# A nanobody against a Halomonas antitoxin

The target is an MbcA/ParS/Xre antitoxin family protein from an unclassified Halomonas.

Target sequence: MLSSTAPITEVDEKPAAVVLGDAVASAASDLGLSQEEVKAIIGRHRTSTSRTGIAPGSKAGELSLLLVRTHRALGSIVGWDVELMRHWIDTPNTGLGGDRPRHLLRAVEGMTRVVHYLEDTQARP

Starting nanobody, numbered sequentially: QVQLQESGGGLVQAGGSLRLSCAASGTTSSILAMGWYRQAPGKEREFVATISSDGRTGYADSVKGRFTISRDNAKNTVYLQMNSLKPEDTAVYYCAVIYLTGGLTVYWGQGTQVTVSS

All structures and effects here were predicted by computation, not measured in the laboratory.

## Around Gly79 and Trp88

We began with two binder changes, T50I and V106T. In CDR2, Thr50 had rested on the target's Gly79, and in CDR3, Val106 on its Thr121. The predicted effect was negative, so the starting design remained our template. No reliable binding pose emerged, leaving it unclear whether added bulk or added polarity was responsible.

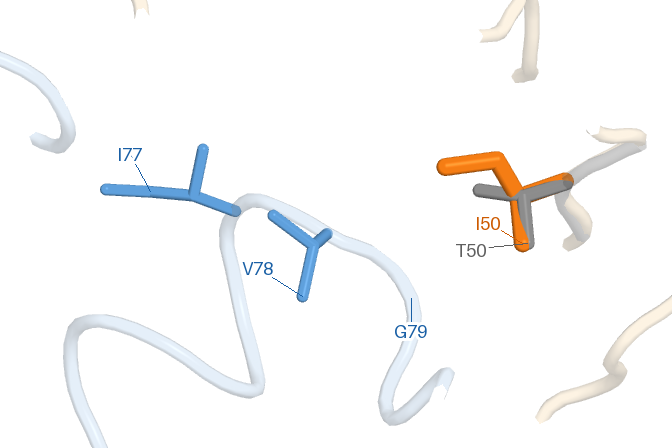
T50I overlaid on the earlier pose near Ile77, Val78 and Gly79, with the old side chain gray, the new one orange and target residues blue. In every panel, a dashed line is a polar contact in that particular model; the discussion ignores those that don't recur across predictions.

Round two tried L100F in CDR3, where leucine had leaned on the target's His87. The modelled interface improved, and this became the template. Phenylalanine reached both His87 and Trp88, while the binder's Leu104 gained packing on the target's Tyr117. A broad ring probably suited these aromatic neighbours.

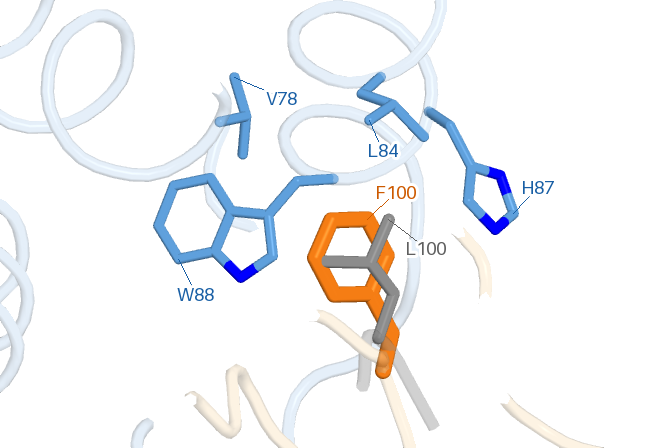
L100F beside the target's Val78, Leu84, His87 and Trp88.

Next came G58N and G103E. Gly58 had no consistent contact, and Gly103 only grazed the target's Asn93, Thr94 and Tyr117. The pair was expected to enhance affinity, and both were kept. Neither new side chain made more than light contact, but the binder's Thr50 gained a hydrogen bond to the target's Gly79 backbone, and Phe100 traded His87 for Thr91. The benefit may have been indirect, and neither change can claim it alone.

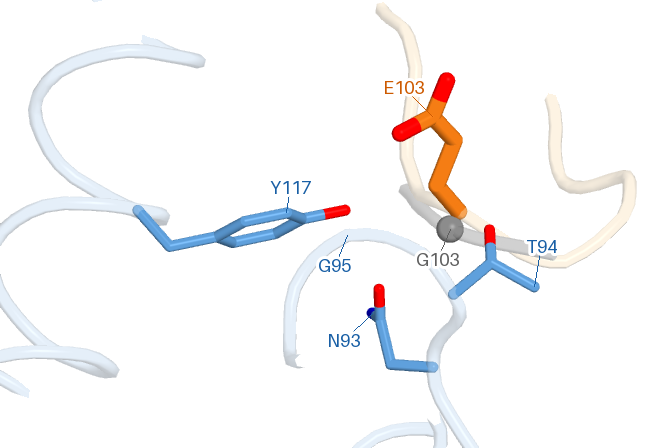
G103E near the target's Asn93, Thr94, Gly95 and Tyr117.

## The acidic patch and Leu84

Round four introduced S52K in CDR2, where serine had brushed the target's Asp81. This was expected to reduce affinity sharply. Yet lysine formed salt bridges with both Asp81 and Glu83. Meanwhile, the binder's Arg56 switched its bridge from Asp81 to Glu83, and Thr50 lost its hydrogen bond. Perhaps the new charge disturbed a better arrangement.

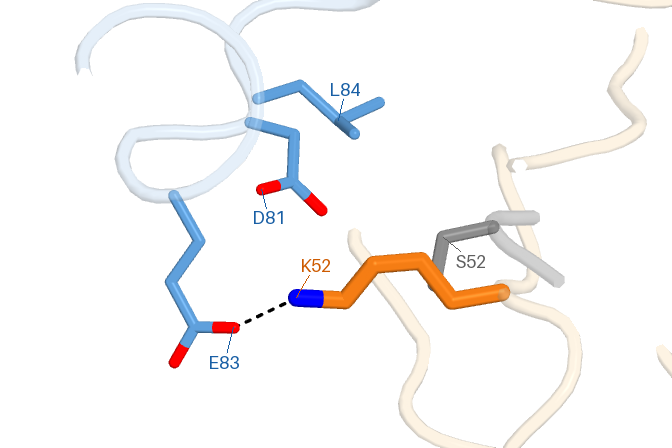
S52K with the target's Asp81, Glu83 and Leu84.

Round five combined A33L, R56Y and F100M. Ala33, in CDR1, had skimmed the target's Leu84; Arg56 had lain against Asp81 and Glu83, bridging to Asp81; Phe100 had sat on Trp88 and Thr91. The modelled interface deteriorated. Leucine packed on Val78 and Leu84, and methionine on His87 and Trp88, but tyrosine could not supply the salt bridge. The binder's Gly102 also lost its hydrogen bonds to the target's Thr94, though Glu103 gained bonds nearby. The losses presumably outweighed the gains.

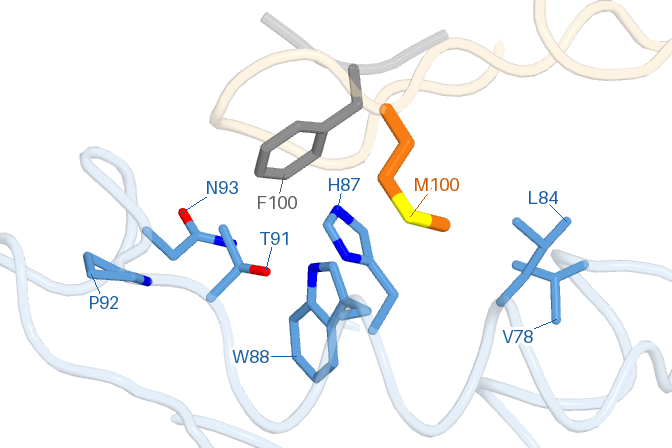
F100M among target residues including His87, Trp88 and Thr91.

We then saw A33L by itself, replacing the alanine at the edge of the target's Leu84. It was expected to hurt. Leucine again reached Val78 and Leu84, and the binder's Phe100 regained His87, so the contacts did not explain the outcome.

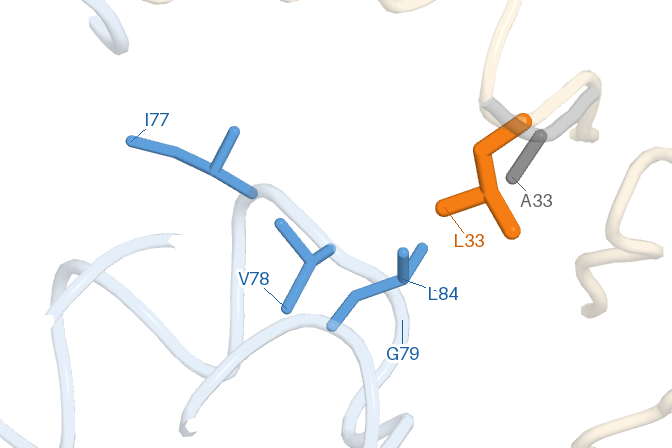
A33L facing the target's Ile77, Val78, Gly79 and Leu84.

## CDR1 and CDR2

Round seven made T28I, at a CDR1 threonine with no lasting target contact. Predicted affinity was essentially unchanged, and the template stayed. Isoleucine found no partner either, which probably explains the indifference.

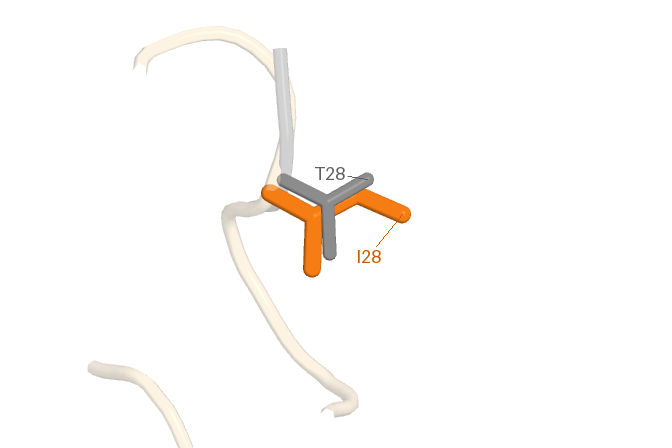
T28I, with no target residue near enough to draw.

L32V, R56H and N58Y followed together. Leu32 had packed on the target's Leu84, Arg56 had paired with Asp81, and Asn58 had lightly touched Gly79 through Asp81. The predicted effect was strongly negative. No trustworthy pose remained to inspect, though histidine, shorter and mostly uncharged, would be a poor substitute for arginine.

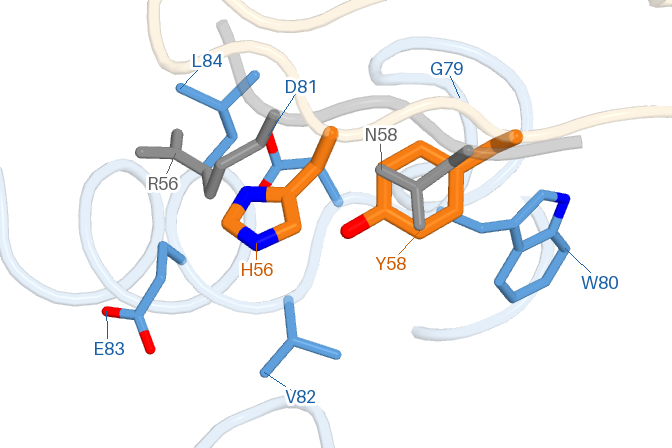
N58Y and R56H along the target's Gly79 to Leu84.

In round nine, S52G removed the small side chain beside the target's Asp81. The modelled interface deteriorated badly. Glycine made no regular contact, and the binder's Asp54 came close to the target's Glu83, like charge against like. With lysine also faring poorly, serine may have mattered for the loop's shape.

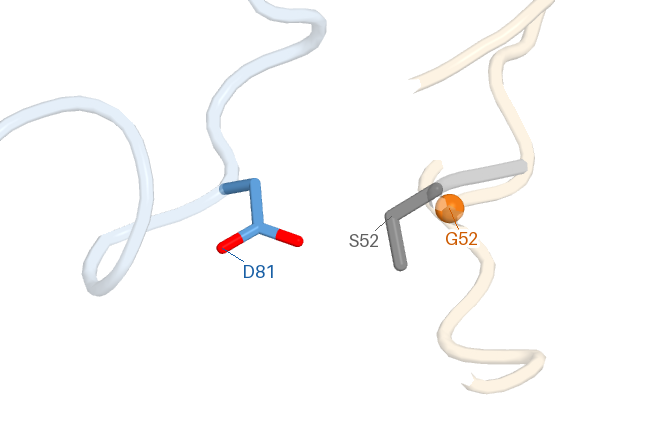
S52G next to the target's Asp81.

## From Asp81 to the hydrophobic centre

Round ten paired S52D with L104F. Ser52 had bordered the target's Asp81, while Leu104 had nestled among Ile77, Trp88 and Tyr117, its backbone hydrogen-bonded to Tyr117. The pair was expected to hurt considerably, and the variant had no dependable pose. Charge repulsion at 52 and crowding at 104 were both plausible causes.

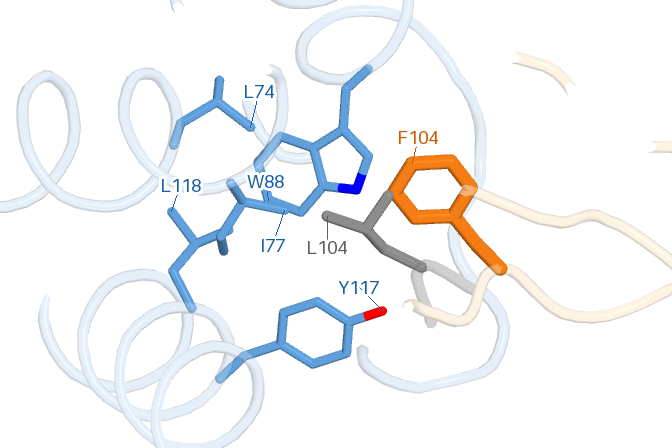
L104F overlaid on the earlier pose among the target's Leu74, Ile77, Trp88, Tyr117 and Leu118.

R56N then replaced only the arginine that lay across the target's Asp81 and Glu83. The predicted effect was large and negative. Asparagine merely grazed Asp81, and no other contact changed. This was our cleanest evidence that the position needed reach and positive charge.

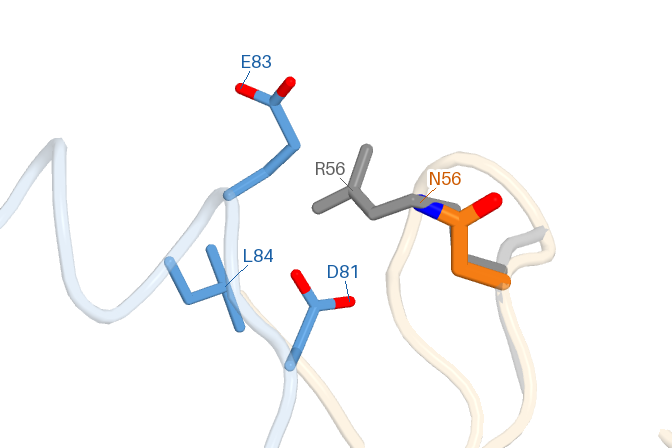
R56N opposite the target's Asp81, Glu83 and Leu84.

Round twelve brought together A33L, T50G and I98L. Ala33 had been just within reach of the target's Leu84, Thr50 had packed and hydrogen-bonded at Gly79, and Ile98 had only brushed Ile77 and Val78. The combination was expected to help, and all three entered the template. Leu33 covered Val78 and Leu84, Leu98 joined it on Val78, and Gly50 gave up contact. Since A33L alone had been unfavourable, its value apparently depended on its companions. Removing the threonine may have made room, but neither companion was tested separately.

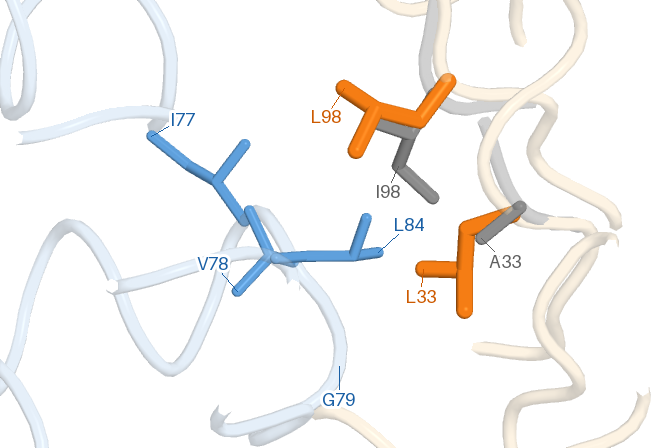
A33L and I98L around the target's Ile77, Val78, Gly79 and Leu84.

## The loops flanking the centre

On this template, round thirteen tried T28I, away from the target, with S52K, at the fringe of its Asp81. Affinity was expected to fall. Ile28 still touched nothing, while Lys52 bridged to Asp81 and Glu83 and packed on Leu84. However, the binder's Arg56 lost packing on Asp81, and framework residues Tyr37 and Phe47 lost contacts with the target's Ser76 and Trp80, respectively. Given the earlier single changes, lysine was the likelier cause.

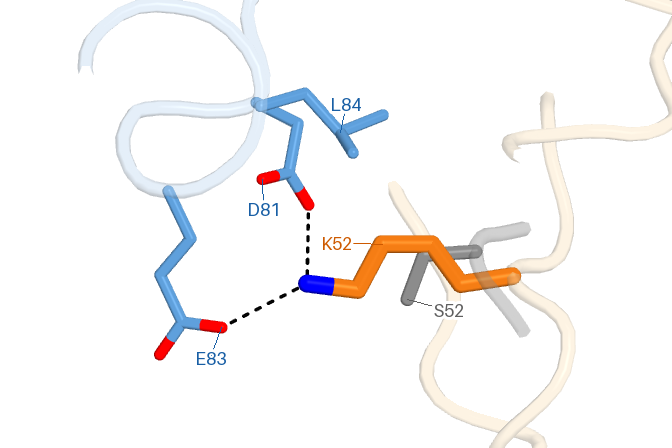
S52K alongside the target's Asp81, Glu83 and Leu84.

G102L and E103V altered CDR3. Gly102 had made two hydrogen bonds through its backbone to the target's Thr94, and Glu103 had skirted that same loop. The modelled interface deteriorated. Leu102 lost the backbone-to-backbone bond, and Val103 added no firm contact. Glycine's flexibility may have allowed the close approach.

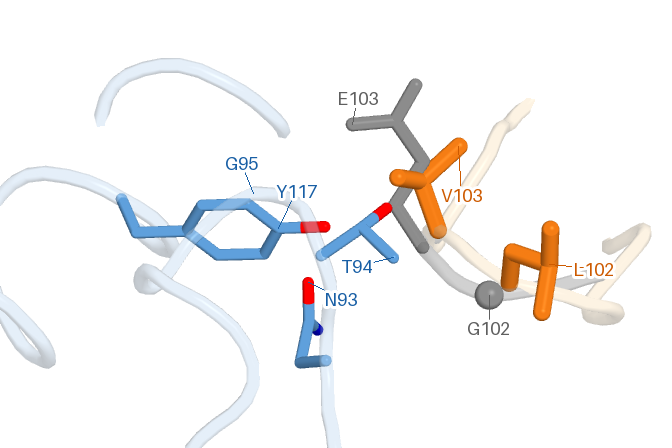
G102L and E103V by the target's Asn93, Thr94, Gly95 and Tyr117.

Round fifteen combined R56L, N58G and T101S. Arg56 had held the target's Asp81, Asn58 had hovered near Gly79 through Asp81, and Thr101 had no stable partner. These changes were expected to reduce affinity greatly. No convincing pose was found. Losing arginine fitted the earlier pattern, although the other changes could have contributed.

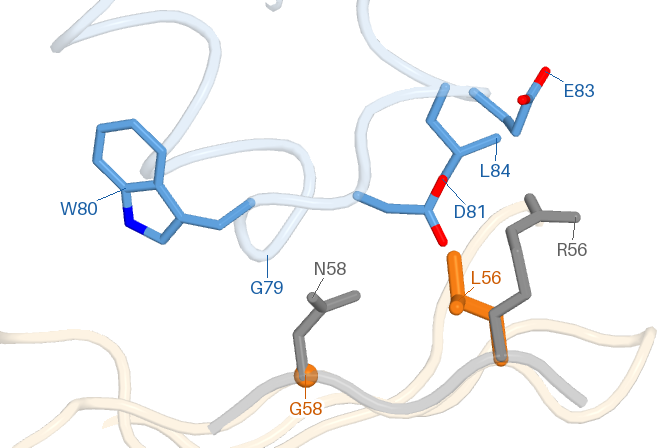
R56L and N58G overlaid on the earlier pose near the target's Gly79, Trp80, Asp81, Glu83 and Leu84.

Then came L32N, L33V and E103F. Both leucines had packed on the target's Leu84, Leu33 also on Val78, while Glu103 had lain loosely by Asn93 through Gly95. The predicted effect was markedly negative. Asn32 lost contact, Val33 no longer reached Val78, and Phe103 remained peripheral. Thinner hydrophobic cover probably contributed.

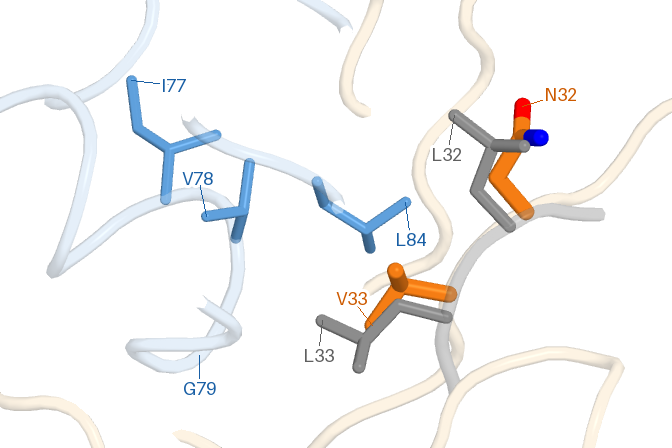
L33V and L32N near the target's Ile77, Val78, Gly79 and Leu84.

Round seventeen joined S52K, next to the target's Asp81, with T101G, at a threonine lacking steady contact. This was expected to hurt, and the template was retained. Gly101 found no partner, and Lys52 reproduced the gains and losses of round thirteen, again suggesting that its salt bridges came at a cost.

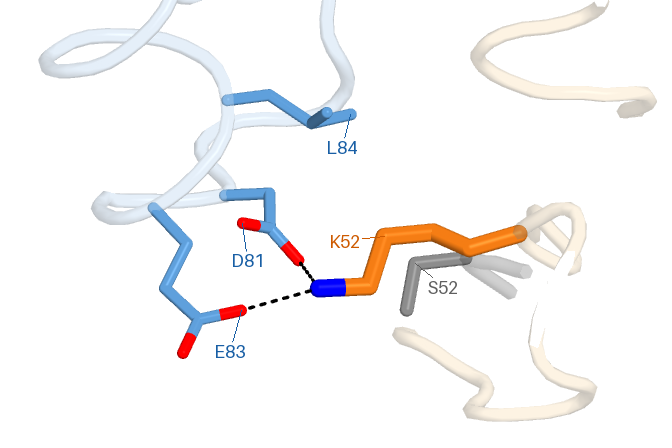
S52K in relation to the target's Asp81, Glu83 and Leu84.

## What the target wants

The best design came from round twelve, carrying A33L, T50G, G58N, I98L, L100F and G103E. Its predicted affinity was far better than the starting design's, with moderate confidence in the modelled interface.

Final sequence: QVQLQESGGGLVQAGGSLRLSCAASGTTSSILLMGWYRQAPGKEREFVAGISSDGRTNYADSVKGRFTISRDNAKNTVYLQMNSLKPEDTAVYYCAVLYFTGELTVYWGQGTQVTVSS

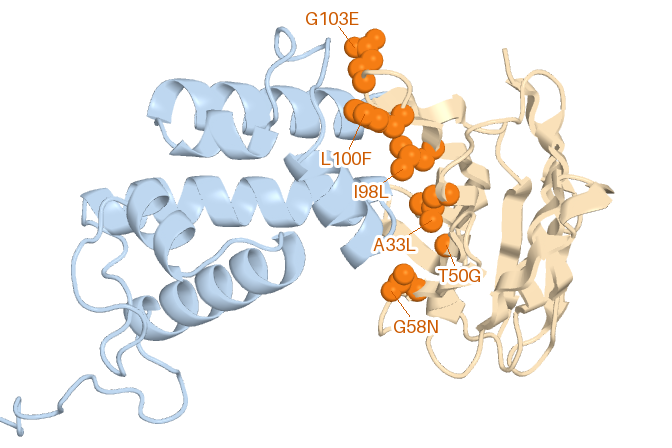
The final complex, with the target pale blue, the binder pale orange and changed side chains as orange spheres.

The predictions favored a hydrophobic centre: binder leucines at 32, 33 and 98 over the target's Val78 and Leu84, with Leu33 favored only alongside Gly50 and Leu98. They also favored an aromatic ring at 100 against the target's Trp88, and keeping Leu104 among Ile77, Trp88 and Tyr117.

Around that centre, they favored binder Arg56 for the target's Asp81, serine at 52, and glycine at 102 for backbone pairing with Thr94. Polar Asn58 and Glu103 were favored as a pair. The binder's Tyr37, Arg45, Phe47 and Trp108 supplied framework contacts but were never varied.

The predictions argued against replacing Arg56, putting charge or glycine at 52, shortening the CDR1 leucines, or adding bulk at 102, though several of these were seen only in combination. Above all, an extra contact did not guarantee a better modelled interface.